# Designing a minibinder against bacterial 8-oxo-dGTP diphosphatase

The binder covers a patch of bacterial 8-oxo-dGTP diphosphatase made of a helix, neighbouring strands and glutamate-rich loops. Its centre is hydrophobic and its rim largely charged.

Target sequence: MCADRTTIVVAALLCEQARLLICQRAPTGEFPNKWEFPGGKLEPGEDPQAALRRELFEELAILAEIGEEVWRTEHQYPGYPPVRLLFFAVRSYSGTVENRVFQQVRWTALPDLVSYDFLEADRPLVESLASGEMLLSECEKPQS

Starting binder, 77 residues: NNLTPEEVAEVKRRLKSLTKKSFLAANRGEITDELIDGYTYEAMRLINYFRGNGEYAKAAKEFEILMLYLRHVLAAQ

Here is the predicted structure of the unmutated complex.
């Protein structure tokens, strides 16, 4: 009997002044040039919020206070194990966002999200955010 | 003191590994003064390879943020 092969991935909805940080994958490797939210896979024994805190530091040089899980989905790309994606709001962070791993990063107004070629698994969330069906309280805060 | 690209990459890999170990230890509630002191020593040794170029300031800033985080975790355990 095969063990459960579902991969758990965590991702951040990092929002400032109604703009979300979105990230473009490298032009080589898996899913080239697709857009995604910053995050990554859990390490063994790691809880989801701790994993996301680590990933945001590794990818963007920020130390984040991770909020609630606000969206989840399951998806299976052809030829890949199933993934369970957990999306968390970010309450606050320290440090300055630096792109350390992505082709590019962009602060993007919510209605404009639909103009980006996101990974298929992310599209329902992107559409919900862009339409205003899903609301993020962190997007409503004034910039300090 | 010009580092080769390979030497820069190796130092960055070791700093990244130390960073990952720090977050995993914090997640497990395993932060101690001794662990922070050891991580600080190793990180400073690695960062000193960048002395005299722009990588030094960047690495030092990131390390400072990380060590402040570990101190907060220790205080909260």
């Amino acid at each position: 009997m095969c063990a459960d092969r579902t991969t758990i991935v965590v991702a951040a909805l990092l929002c400032e002044q109604a703009r979300l940080l979105i990230c473009q994958r490298a032009p080589t490797g898996e899913f080239p040039n697709k857009w995604e939210f910053p995050g990554g896979k859990l390490e063994p024994g790691e809880d989801p919020q701790a994993a996301l805190r680590r990933e945001l530091f590794e990818e963007l040089a920020i130390l984040a206070e991770i909020g609630e899980e606000v969206w989840r989905t399951e998806h299976q790309y052809p030829g890949y194990p199933p993934v369970r994606l957990l999306f968390f709001a970010v309450r606050s962070y320290s440090g300055t966002v630096e792109n350390r791993v992505f082709q590019q990063v962009r602060w993007t107004a919510l209605p404009d999200l639909v103009s980006y070629d996101f990974l298929e698994a992310d599209r329902p969330l992107v559409e919900s955010l862009a339409s205003g069906e899903m609301l993020l309280s962190e997007c409503e805060k004034p910039q300090s | 003191n010009n580092l080769t690209p390979e030497e820069v990459a190796e130092v960055k890999r070791r700093l990244k590994s130390l960073t990952k170990k720090s977050f995993l230890a914090a997640n497990r509630g395993e932060i101690t003064d001794e662990l922070i002191d050891g991580y600080t020593y190793e990180a400073m040794r690695l960062i000193n390879y960048f002395r005299g170029n722009g990588e030094y300031a960047k690495a030092a800033k990131e390390f400072e943020i990380l060590m402040l985080y570990l101190r907060h975790v220790l205080a909260a355990q």

Binder helices 1 and 3 meet target Phe57 through Thr19, Phe23 and Ile65. Helix 1 also reaches the target's acidic Glu43 and Glu46, while helix 3 approaches its Glu98 and Arg100. All structures and outcomes here are computed, and none has been checked by experiment.

## 1. Leu24Tyr + Glu62Lys

Binder Leu24 rests against target Glu43 and Glu46, while Glu62 forms a salt bridge with target Arg100, close to Glu98. Relative to the running best, here the starting design, the pair is predicted to make a poorer binder.

Tyr24 finds no lasting partner. Lys62 reaches target Phe57 but places a positive charge beside Arg100, and binder Lys20, Asn27 and Ile65 lose packing. Either substitution could be responsible, and neither is kept.

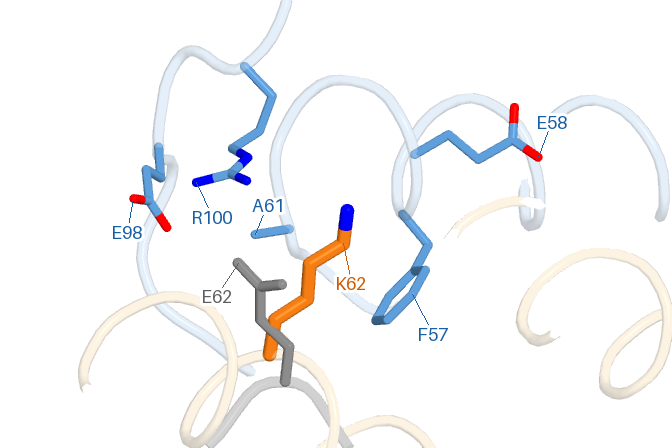
Glu62Lys, with the old side chain gray, the new one orange, and target residues including Phe57, Glu98 and Arg100 blue. Each close-up shows one of several predicted models, with close polar atoms joined by dashes; the text counts only contacts that most of the models share.

## 2. Phe63Leu + His72Tyr

Both residues lie in binder helix 3, and neither touches the target consistently. For this pair, the model expects binding to rise, and the candidate becomes the running best.

The new side chains make no steady contact either, so contacts do not explain the gain. Both substitutions are carried forward.

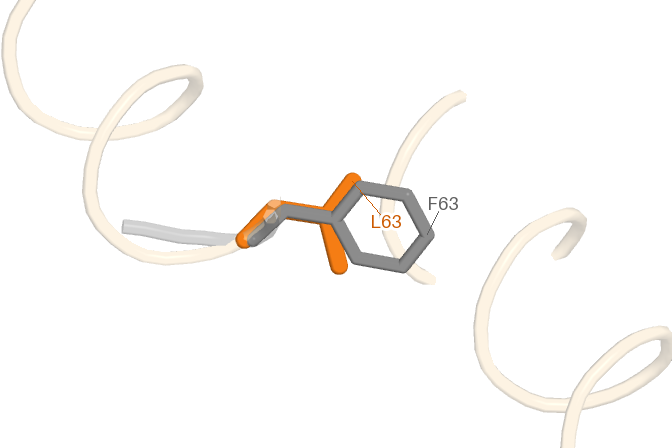
Phe63Leu, with no target residue near enough to draw.

## 3. Lys61Thr + Ile65Tyr

In helix 3, Lys61 grazes target Thr96 and Ile65 lies against target Phe57. When these substitutions are modelled, the complex is strongly destabilized, and both are dropped.

Thr61 has no regular partner, and Tyr65 meets target Ser94 and Gly95 instead of Phe57. Leaving the hydrophobic centre is a plausible cost, although the two changes cannot be separated.

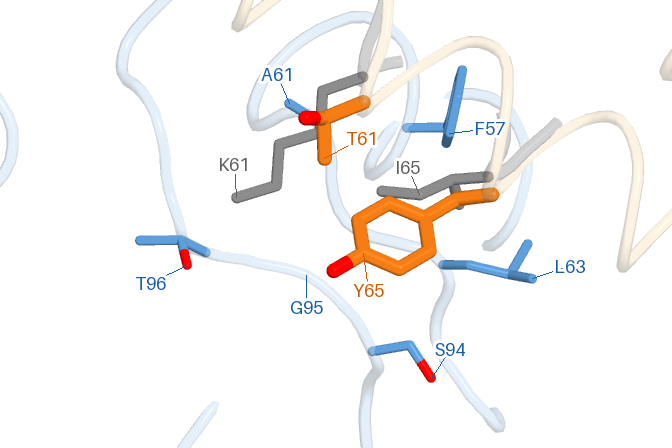
Lys61Thr + Ile65Tyr near target Phe57, Ser94, Gly95 and Thr96.

## 4. Leu24Arg

Leu24, in helix 1, leans on target Glu43 and Glu46. The predicted verdict on binding with arginine here: much worsened, so leucine stays.

The binder can no longer be placed with confidence, leaving no contacts to interpret. A positive charge beside glutamates looks attractive, but glutamate also has a nonpolar stem, which compact leucine may fit better.

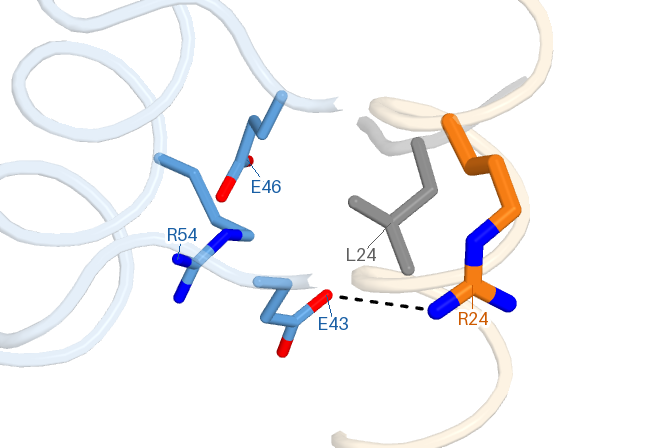
Leu24Arg beside target Glu43, Glu46 and Arg54.

## 5. Asn27Asp

One turn along helix 1, Asn27 touches target Glu46 and Ala50. With Asn27Asp present, the binder's hold is expected to loosen sharply, and the candidate is set aside.

Asp27 keeps the Ala50 contact and hydrogen-bonds to the backbone of target Asp47, but sits near that residue's negative charge. Since the side chain's shape hardly changes, repulsion from this acidic region is the likely cost.

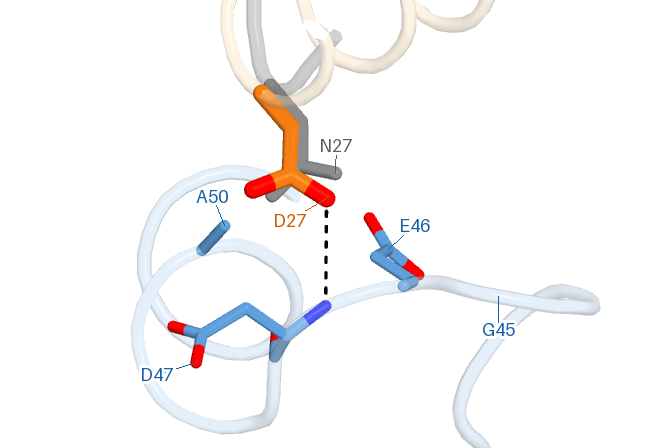
Asn27Asp near target Glu46, Asp47 and Ala50.

## 6. Leu66Met

Leu66, in helix 3, sits against target Phe57. Relative to the running best, Leu66Met makes a far poorer predicted binder and is not kept.

Met66 loses that contact. Elsewhere, binder Asn27 gains a hydrogen bond to target Glu46, and binder Lys58 meets target Glu98, without compensating. Branched leucine probably fits the ring better than flexible methionine does.

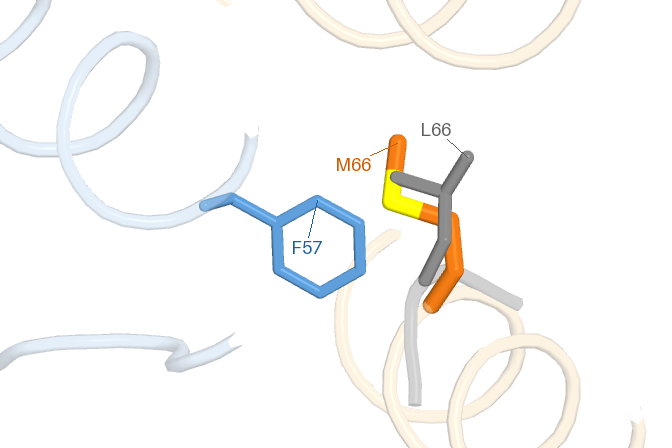
Leu66Met beside target Phe57.

## 7. Asn27Asp + Arg71Gln

Binder Asn27 contacts target Glu46 and Ala50, whereas Arg71, in helix 3, has no settled partner on the target. For this pair, the model expects binding to fall steeply, and the running best stands.

Asp27 again touches Ala50 and approaches the charge of target Asp47. Gln71 stays unengaged, while binder Lys16 gains contact with target Glu58. Candidate 5 suggests that the aspartate is enough to explain the loss.

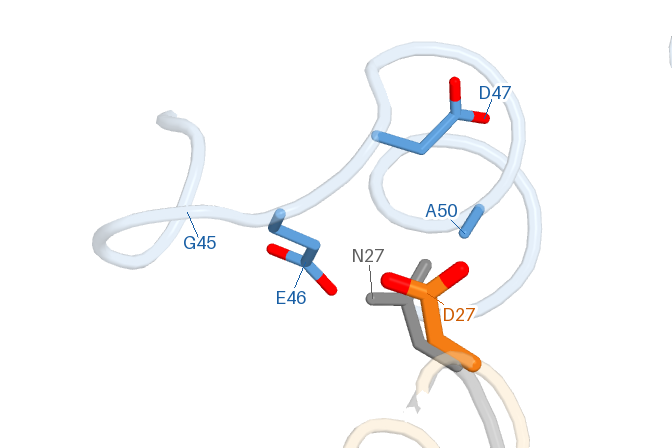
Asn27Asp with target Gly45, Glu46, Asp47 and Ala50.

## 8. Lys16Tyr

Lys16, in helix 1, only brushes target Glu58. When Lys16Tyr is modelled, the stability of the complex is essentially unaffected, and lysine is retained.

Tyr16 lies against target Arg100. Hydrogen bonds appear from binder Asn27 to target Glu46 and the Ala50 backbone, and from binder Arg28 to the backbone of target Pro44. Additional contacts need not mean better predicted binding.

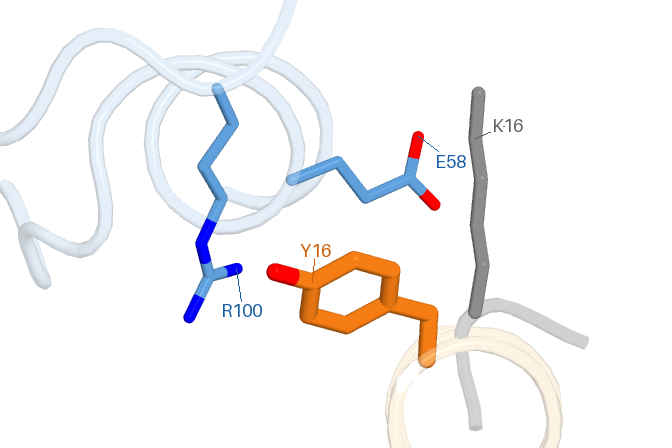
Lys16Tyr near target Glu58 and Arg100.

## 9. Leu66Glu

This candidate returns to binder Leu66, which contacts target Phe57. The computed verdict on binding with glutamate here: greatly worsened, so the substitution is discarded.

No reliable arrangement of the complex emerges. Burying a carboxylate against an aromatic ring is generally costly, and together with the methionine result this suggests that both leucine's shape and its nonpolar character matter.

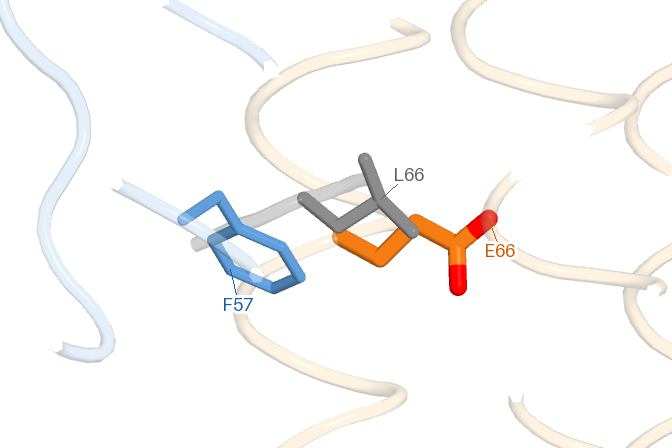
Leu66Glu next to target Phe57.

## 10. Tyr69Trp

Tyr69, in helix 3, rests on target Arg53 and Leu63. With Tyr69Trp present, the binder's hold is predicted to tighten greatly, and this becomes the running best.

Trp69 lies against target Phe57, and the binder shifts. Its Arg28 hydrogen-bonds to the target's Pro44 backbone, while its Lys61 bonds to the Thr96 backbone and touches Glu98. Binder Asn27 and Glu62 lose their packing against target Ala50 and Ala61, respectively. The larger ring probably covers the hydrophobic centre better, and the new seating may contribute too.

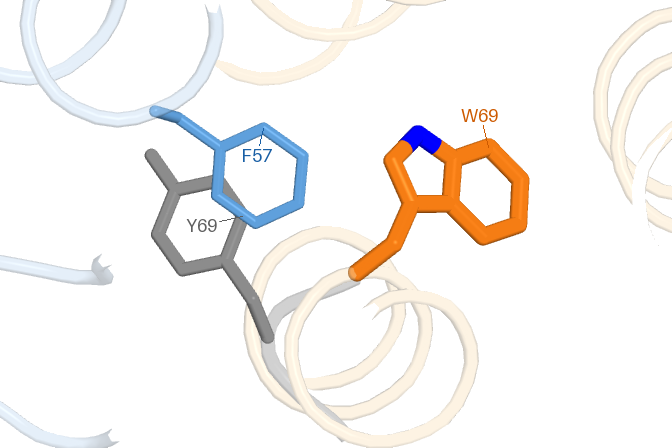
Tyr69Trp beside target Phe57, with the old binder laid onto the new pose.

## 11. Leu68Tyr

Leu68, in helix 3, touches target Ser94. Relative to the running best, Leu68Tyr makes a poorer binder in the model and is left behind.

Tyr68 reaches both Ser94 and Gly95, but hydrogen bonds disappear between binder Arg71 and target Ser94, and between binder Arg28 and the target's Pro44 backbone. The bulkier ring may disturb how the binder sits.

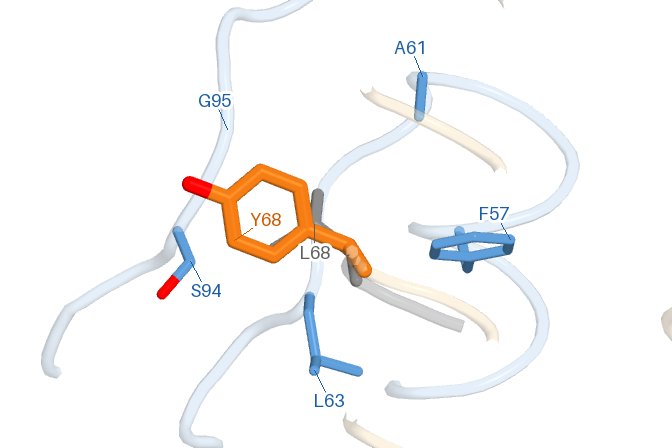
Leu68Tyr near target Phe57, Leu63, Ser94 and Gly95.

## 12. Leu24Arg + Lys61His

Binder Leu24 contacts target Glu43 and Glu46, while Lys61 bonds to the target's Thr96 backbone and lies against Glu98. For this pair, the model expects binding to fall sharply, and neither is adopted.

The binder's position becomes uncertain. Leu24Arg had that effect alone in candidate 4, so little can be learned about histidine.

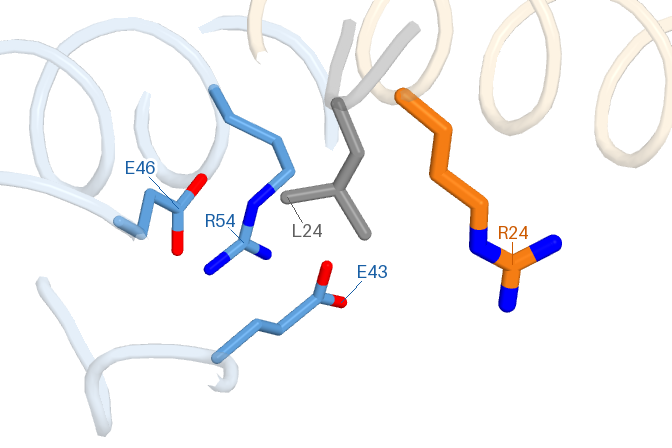
Leu24Arg with target Glu43, Glu46 and Arg54.

## 13. Leu24Asn + Trp69Met

Binder Leu24 meets target Glu43 and Glu46 at the rim, and Trp69 meets target Phe57 at the centre. When both substitutions are modelled, the complex is severely destabilized, so the running best remains.

There is no dependable pose to inspect. Each change removes nonpolar surface from a contact, and either or both could account for the loss.

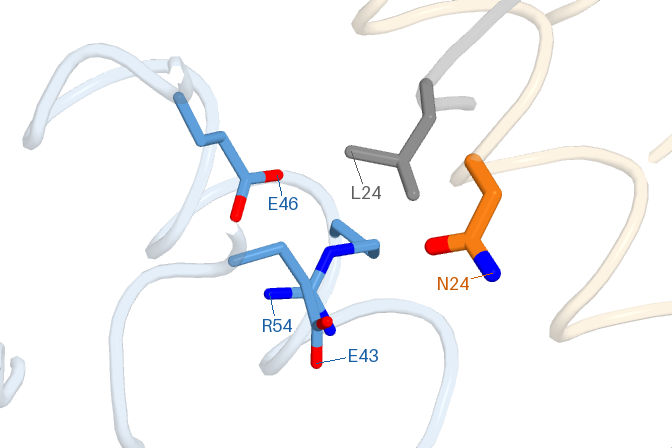
Leu24Asn near target Glu43, Glu46 and Arg54, with the variant laid onto the earlier design's pose.

## 14. Glu62Tyr + Ile65Phe

Binder Glu62 pairs with target Arg100 near Glu98, and Ile65 now touches target Phe57 and Ala61. The predicted verdict on binding with this pair: about steady, leaving the running best unchanged.

Tyr62 merely skims Arg100, while Phe65 keeps Phe57 and Ala61 and adds Arg100. Binder Arg28 and Lys61 lose their bonds to the target backbone, and Lys61 leaves Glu98. Gains and losses may cancel. Unlike Tyr65 in candidate 3, this ring stays on Phe57.

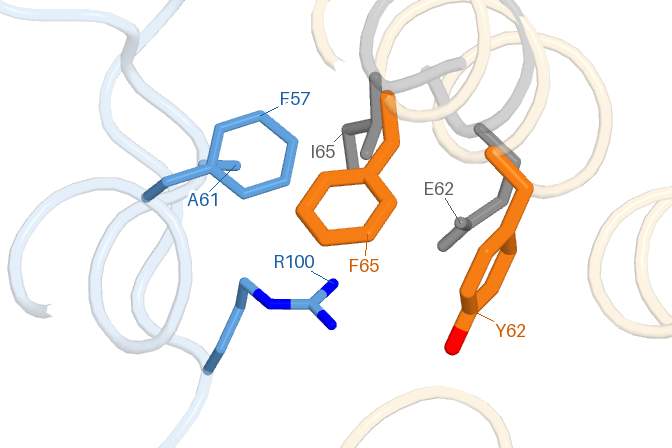
Glu62Tyr + Ile65Phe near target Phe57, Ala61 and Arg100.

## 15. Asn27Asp

In the running best, binder Asn27 now has only glancing contact with target Glu46, Ala50 and Arg53. With aspartate here, the binder's hold is expected to loosen greatly, so asparagine stays.

Asp27 bonds to the target's Asp47 backbone and rests on Ala50. The binder shifts, gaining some helix 3 packing but losing the contacts its Arg28 and Lys61 acquired in candidate 10. The acidic rim again seems to disfavor a negative charge.

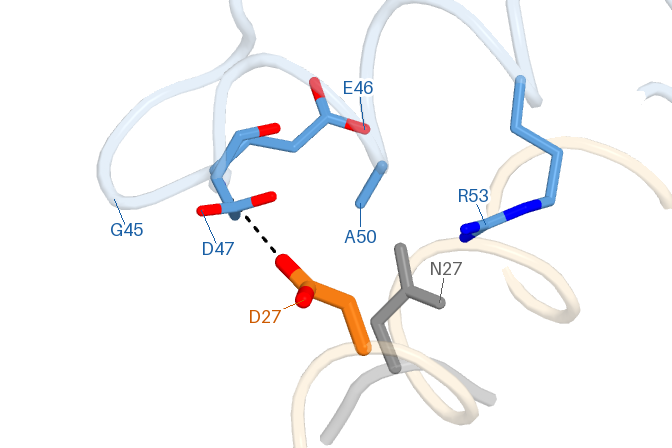
Asn27Asp near target Glu46, Asp47, Ala50 and Arg53.

## 16. Lys20Asn + Glu64Ser

Lys20, in helix 1, forms a salt bridge with target Glu43 and lies against both it and the positively charged Arg54. Glu64, in helix 3, hydrogen-bonds to the target's Thr96 backbone. Relative to the running best, the pair is predicted to make a much poorer binder and is rejected.

The model finds no trustworthy placement. The shorter, neutral side chains probably cannot maintain these polar links, though their separate costs are unknown.

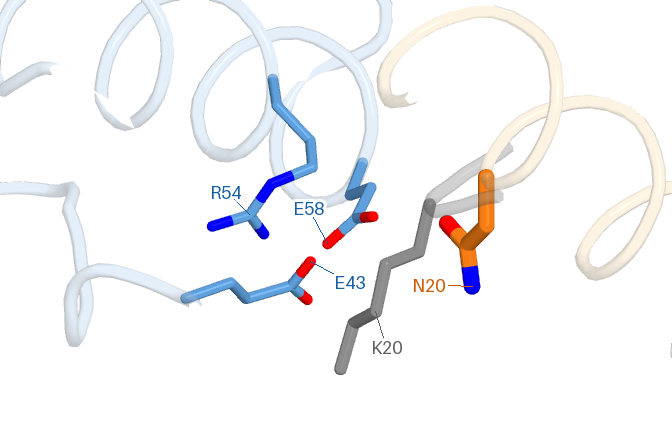
Lys20Asn near target Glu43, Arg54 and Glu58.

## What this target wants from a binder

The overall best is candidate 10, carrying Phe63Leu + Tyr69Trp + His72Tyr. It is predicted to bind far better than the start, with a confidently modelled interface.

Final sequence: NNLTPEEVAEVKRRLKSLTKKSFLAANRGEITDELIDGYTYEAMRLINYFRGNGEYAKAAKELEILMLWLRYVLAAQ

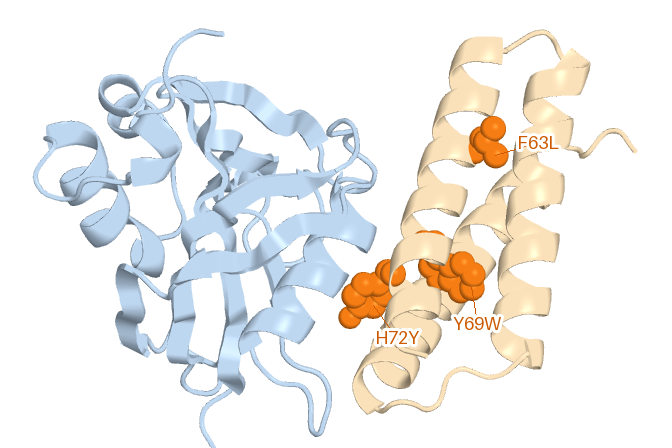
The final complex, with the target pale blue, the binder pale orange and the side chains changed by Phe63Leu + Tyr69Trp + His72Tyr as orange spheres.

The predictions favor a largely nonpolar cover over target Phe57, built from binder Thr19, Phe23, Ile65 and Trp69, with tryptophan giving the clearest single gain. They also prefer leucine at binder position 66 to methionine or glutamate. In the final complex, binder Tyr72 rests on target Arg53 and Leu63, the former partners of Tyr69.

At the acidic rim, they favor keeping binder Lys20 for its salt bridge to target Glu43, leucine at 24 and neutral asparagine at 27. Hydrogen bonds complete the edges, joining binder Arg28 to target Pro44, Lys61 and Glu64 to target Thr96, and Arg71 to target Ser94. Binder Glu62 pairs with target Arg100, but appears replaceable by tyrosine alongside Ile65Phe.

The predictions argue against aspartate at binder position 27, arginine at 24, tyrosine at 68, and changes that draw side chains away from target Phe57.